Client: The target is maleylacetoacetate isomerase from Alphaproteobacteria.

Target sequence: MASNDNAAQDGSRFQLYGCWRSTCTHRAILALRFHGVDFDYHPIDLTAREQESPEFLAISPDAQVPVLVFGDNVLTQSLAIVSLIESLAEGSPADLGDRRLFPVDPEAKARTIAICERVSSYIQPMTLPGAIGRSIRTHFSDQDDGTFDRQAKGFIDAMLISNLGLLDAVFARSNGPFALGRAVSAADIFVYPQLLGAGRLGLDLAPFPHLSAQAEAMAELDFVRAADPLALPDAP

Starting minibinder: GAKEVRKQARAMLKFLFSIVKRLKKKGKFTEADAENEARLKRYRKEVDESESSDESDEEKAASLENIARQFTRIFFFILSSHL

Consultant: Every structure and effect discussed here is computed, and none has been confirmed by experiment.

Client: What does F71M, in the binder's third helix, do?

Consultant: The modelled interface deteriorates sharply, and the variant has no reliable bound position. Binder Phe71 only grazes the target's Phe155, so lost contact does not explain such a large effect. The starting design remains the parent sequence.

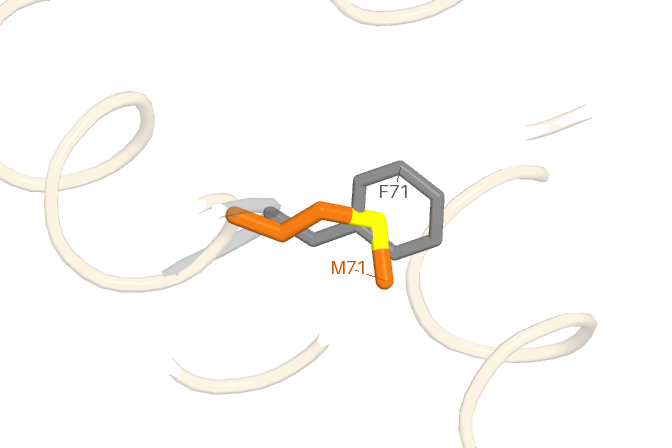
F71M on the binder, with no target residue near enough to draw; close-ups show old side chains in gray, new ones in orange and target residues in blue. Only one of the repeated predictions is pictured each time, with dashes for its possible hydrogen bonds; the description keeps to bonds found in a majority of the models.

Client: What about A68K, in the same helix?

Consultant: Predicted affinity increases. Ala68 has no steady contact with the target, whereas lysine lies against the target's Ala158 and hydrogen bonds to its backbone and to Ser162. A long side chain ending in a hydrogen bond donor probably reaches partners that alanine cannot. Elsewhere, binder Glu65 and Ser18 gain hydrogen bonds to target Ser162 and Gln151, respectively. A68K joins the parent sequence.

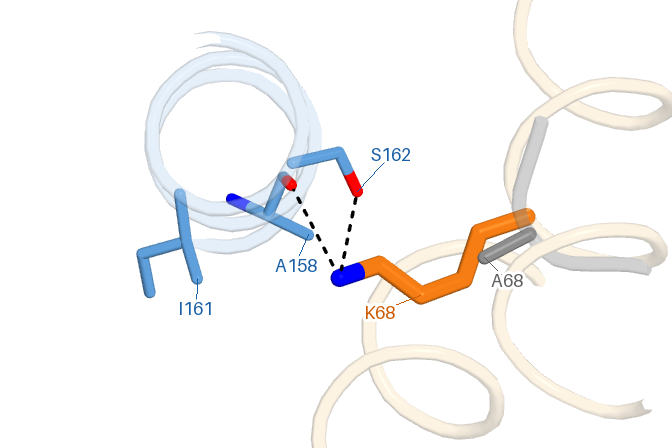
A68K with target residues Ala158, Ile161 and Ser162.

Client: And F15Y together with K26R, both in the first helix?

Consultant: That pair is predicted to impair binding severely, leaving no trustworthy pose, and is dropped. In the parent sequence, Phe15 nestles among the target's Ile136, Phe148, Gln151, Ala152 and Phe155, while Lys26 touches target Asp142. Arginine keeps the positive charge, but tyrosine brings a hydroxyl into a largely nonpolar site. That makes F15Y the likelier cause, although the two are not separated.

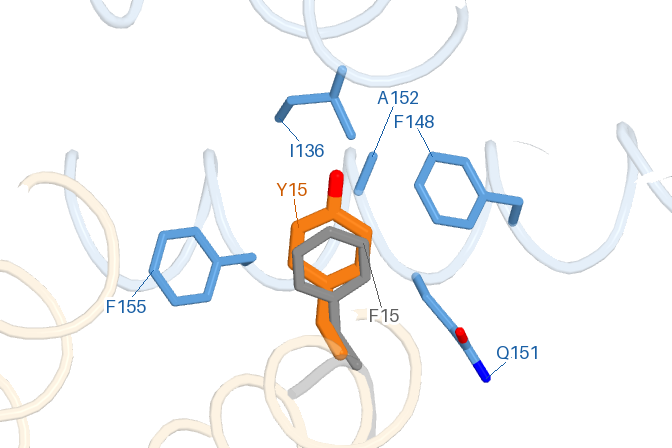
F15Y with target residues Ile136, Phe148, Gln151, Ala152 and Phe155.

Client: How does F75L with L79I fare?

Consultant: Predicted affinity is essentially unchanged, so the parent sequence stays. Leucine at 75 keeps the target's Ile136 and Phe155 but loses Ile132. Isoleucine at 79 keeps target Phe140 and gives up Ser135 and His139. Both remain hydrophobic, and new contacts from binder Gln8, Phe71 and Phe76 may offset the losses.

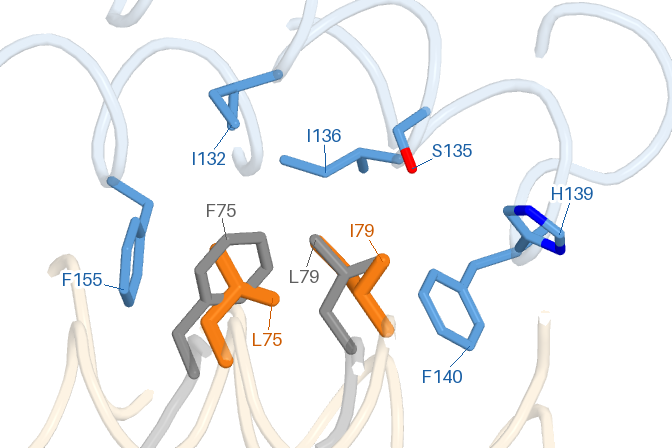
F75L and L79I with target residues Ile132, Ser135, Ile136, His139, Phe140 and Phe155.

Client: What happens with S18T and H82R?

Consultant: This variant is predicted to bind more tightly. Threonine preserves Ser18's hydrogen bond to the target's Gln151 and, with its extra methyl group, also rests against Phe148. At the end of the third helix, His82's backbone hydrogen bond to target His139 gives way to an arginine that only brushes His139 and Phe140. Binder Arg22 also gains a hydrogen bond to the backbone of Phe140. The threonine offers a plausible explanation, but credit belongs to the pair, and both are carried forward.

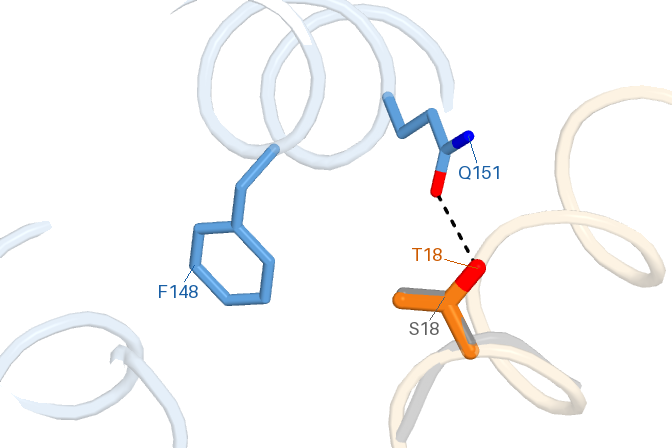
S18T with target residues Phe148 and Gln151.

Client: What do R22V and K26Y do?

Consultant: Predicted affinity decreases steeply, and no dependable complex emerges. In the parent sequence, Arg22 forms a salt bridge with the target's Asp145, bonds to the Phe140 backbone and leans on Phe148, while Lys26 pairs with target Asp142. Valine and tyrosine remove both positive charges facing this acidic stretch, which probably accounts for the loss. Neither is kept.

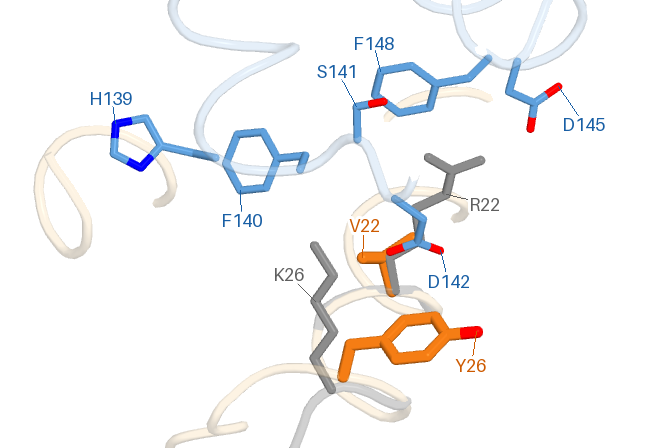
R22V and K26Y laid onto the parent sequence's pose, with target residues including Phe140, Asp142, Asp145 and Phe148.

Client: How about K14T with E58D?

Consultant: The modelled interface holds about level. Threonine at 14 touches the target's Gln151 just as lysine does, and binder position 58 has no steady partner with either acidic side chain. Neither the lysine's charge nor the glutamate's length seems important here. The parent sequence is unchanged.

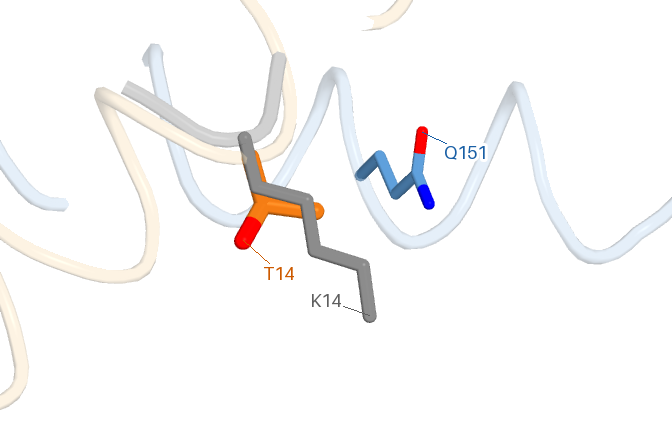
K14T with target residue Gln151.

Client: And F71L combined with L83V?

Consultant: The combination is computed to be favorable, and it becomes the parent sequence. The contacts do not show why. Phe71's faint touch on the target's Phe155 disappears, as does the contact between the binder's terminal Leu83 and target His139, and binder Phe75 loses target Ile132. Since leucine is accepted at 71 in this variant, the earlier methionine result is unlikely to reflect a simple need for an aromatic ring.

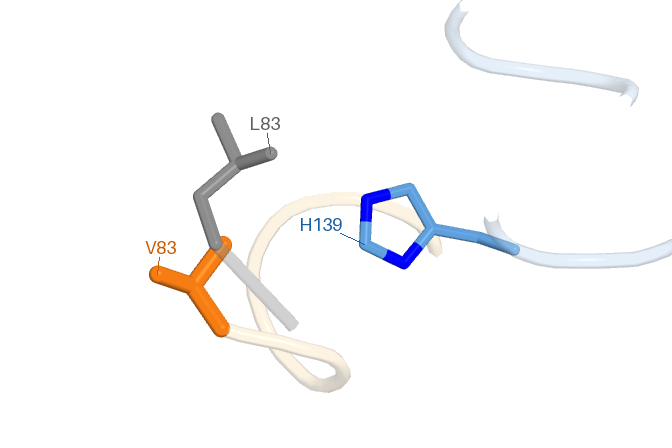
L83V with target residue His139.

Client: What does E4A do, near the start of the first helix?

Consultant: It makes no appreciable difference to predicted binding and is not adopted. Neither glutamate nor alanine has a steady contact with the target, so this charge appears dispensable.

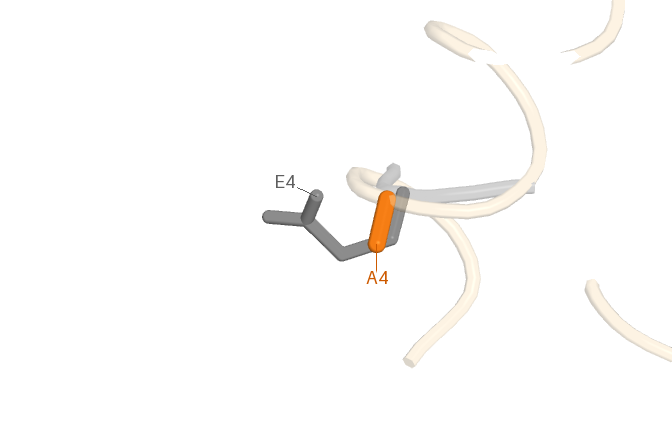
E4A on the binder, with no target residue near enough to draw.

Client: What about L16F together with F75L?

Consultant: The variant is predicted to bind far more weakly and is set aside. Position 16 still meets the target's Phe155, and leucine at 75 keeps Ile136 and Phe155 while adding Met159. Binder Thr18, however, loses target Phe148. F75L was tolerated alongside L79I, so the bulkier ring at 16 may be crowding the site. That is uncertain, because the parent sequence has since changed, including at nearby position 71.

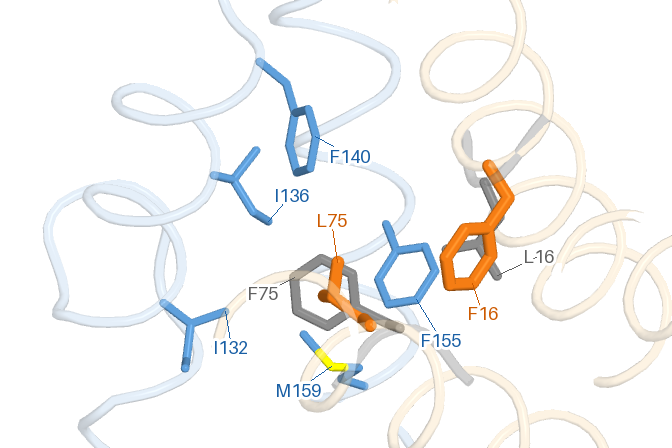
F75L and L16F with target residues Ile132, Ile136, Phe140, Phe155 and Met159.

Client: How do I19T and R82Q compare with the parent sequence?

Consultant: The modelled interface deteriorates, so neither is retained. Residue 19 still touches the target's Phe140, and glutamine at 82 lies against His139 and Phe140, as arginine now does in the parent sequence. With those partners unchanged, chemistry may be the reason: threonine offers an aromatic ring less nonpolar surface than isoleucine does. Losing the arginine could also contribute.

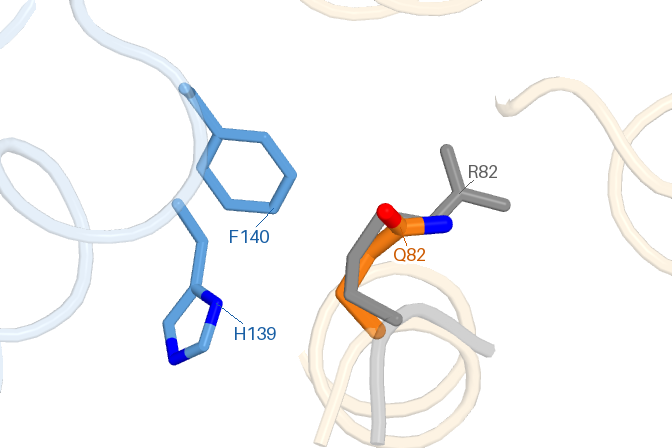
R82Q with target residues His139 and Phe140.

Client: And L16V with F75M?

Consultant: Predicted affinity decreases, and the parent sequence stands. Valine at 16 still reaches the target's Phe155, but methionine at 75 holds only Phe155 and lets go of Ile136. Binder Ile19 and Leu79 pick up target Phe148 and Ile136, respectively, apparently without making up the difference. A shorter side chain and a more flexible one may fill this hydrophobic patch less well.

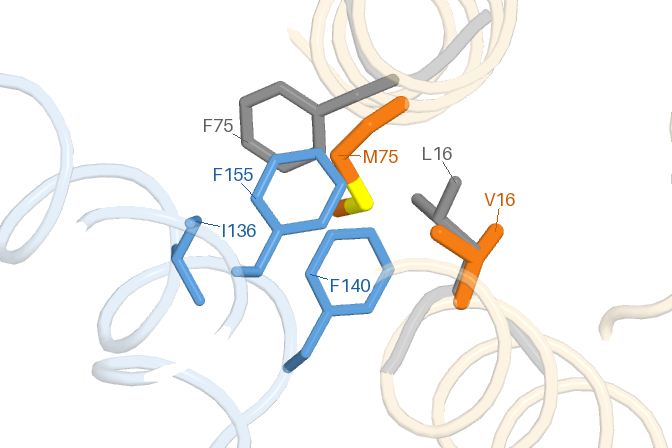
F75M and L16V with target residues Ile136, Phe140 and Phe155.

Client: What is the effect of F75W and R82L?

Consultant: They are computed to be strongly unfavorable and are not kept. Tryptophan adds the target's Phe140 to the Ile136 and Phe155 contacts of Phe75, and leucine at 82 retains His139 and Phe140. Yet binder Ile78 and Leu79 both lose Phe140, and Leu79 also loses His139. The larger ring may displace its neighbors from the target, though R82L could share the responsibility.

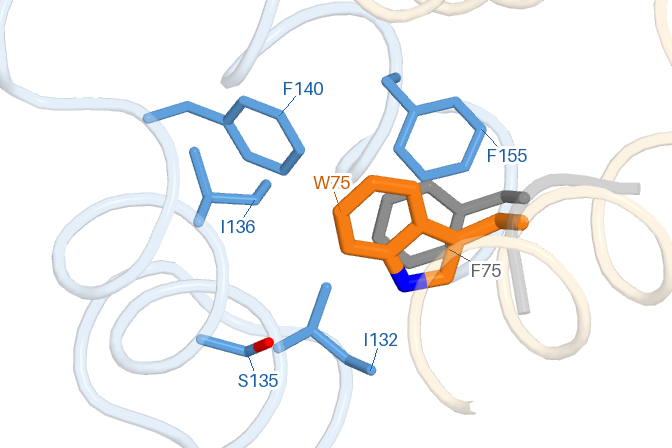
F75W with target residues Ile132, Ser135, Ile136, Phe140 and Phe155.

Client: What about E65Q by itself?

Consultant: Predicted affinity stays about the same, as does the parent sequence. Glu65's hydrogen bond to the target's Ser162 fades to a glancing contact with glutamine, while binder Phe75 regains target Ile132. That bond seems to matter little, perhaps because binder Lys68 also engages Ser162.

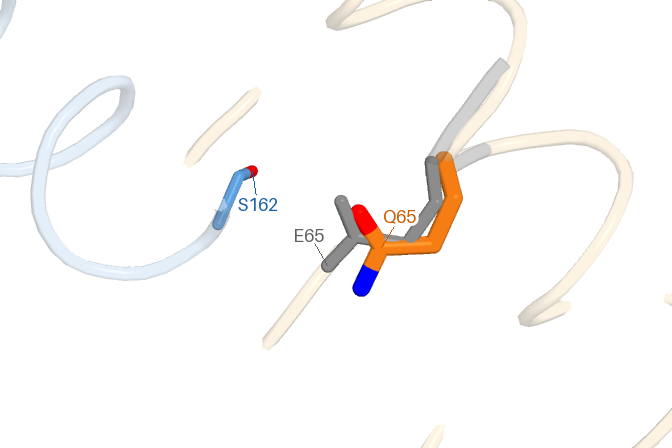
E65Q with target residue Ser162.

Client: How does K68N with R82Y turn out?

Consultant: The modelled interface deteriorates greatly, and both mutations are discarded. Asparagine at 68 loses lysine's hydrogen bonds to the target's Ala158 backbone and Ser162, and scarcely reaches the serine. Tyr82 keeps target His139 and Phe140 and adds a backbone hydrogen bond to His139, but binder Leu79 loses both residues. The earlier A68K result suggests that reach at 68 matters, though the tyrosine may do harm as well.

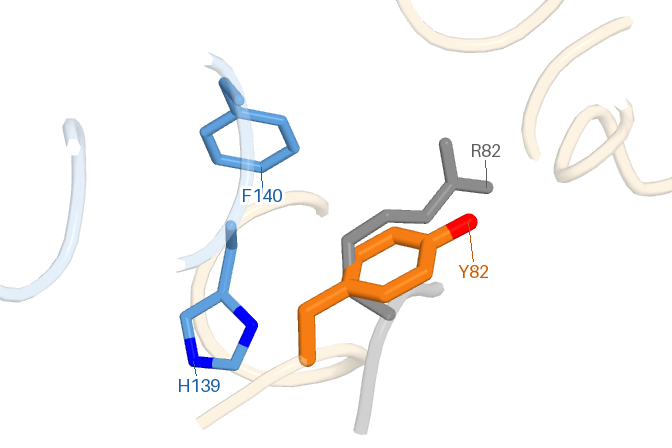
R82Y with target residues His139 and Phe140.

Client: And K14A with L79F?

Consultant: This pair is predicted to impair binding substantially, so it is not taken up. Alanine at 14 nearly loses contact with the target's Gln151. Phenylalanine at 79 meets target Ser135 in place of leucine's His139 and Phe140, while binder Arg82 loses His139 and Thr18 loses target Phe148. Since position 14 tolerated threonine and 79 tolerated isoleucine, a poorly fitting ring at 79 is the likelier cause, though it is not isolated.

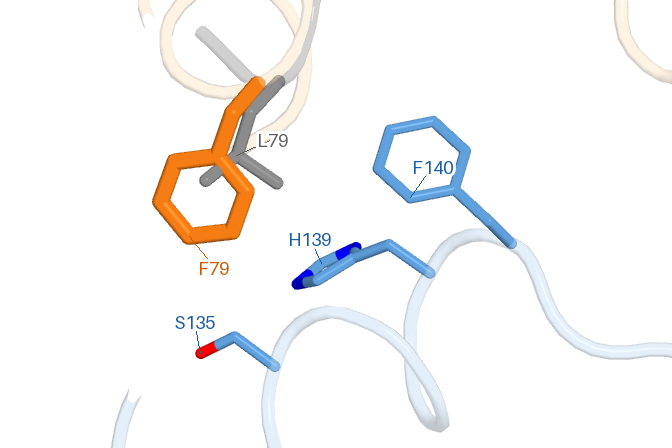
L79F with target residues Ser135, His139 and Phe140.

Client: Which design is best overall?

Consultant: The one carrying S18T, A68K, F71L, H82R and L83V. It is predicted to bind much more tightly than the starting design, with a confidently modelled interface.

Its sequence: GAKEVRKQARAMLKFLFTIVKRLKKKGKFTEADAENEARLKRYRKEVDESESSDESDEEKAASLENIKRQLTRIFFFILSSRV

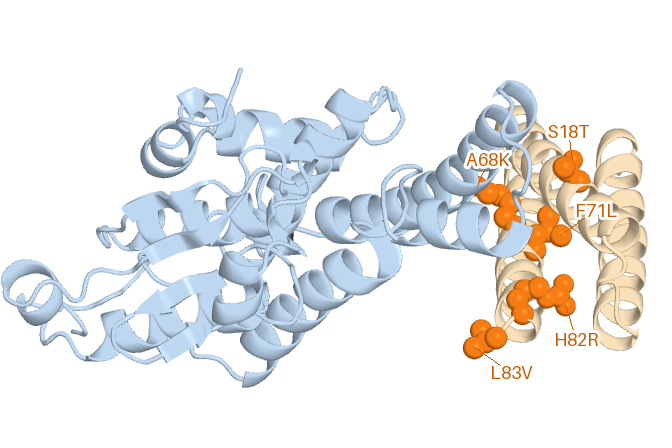
The whole final complex, with the target in pale blue, the binder in pale orange and side chains that differ from the start as orange spheres.

Client: What does this target want from a binder?

Consultant: The predictions favor a hydrophobic face formed by the binder's first and third helices. Met12, Phe15, Leu16 and Phe75 gather around the target's Phe155, with both phenylalanines also touching Ile136. Binder Ile19, Ile78 and Leu79 cover target Phe140.

Around that core, they favor polar side chains with the right reach. The clearest case is lysine at 68, bonding to the target's Ala158 backbone and Ser162. Positive charges at 22 and 26 suit the acidic region around target Asp142 and Asp145. Threonine at 18, against target Gln151 and Phe148, is favored together with arginine at 82, and leucine at 71 together with valine at 83. Binder positions 4, 14, 58 and 65 tolerate the substitutions A, T, D and Q, respectively.

The predictions argue against methionine at 71. From paired mutations, and so less certainly, they also discourage larger rings at 16, 75 or 79, valine at 16 with methionine at 75, hydroxyls at 15 or 19, shortening Lys68, and removing the positive charges at 22 and 26.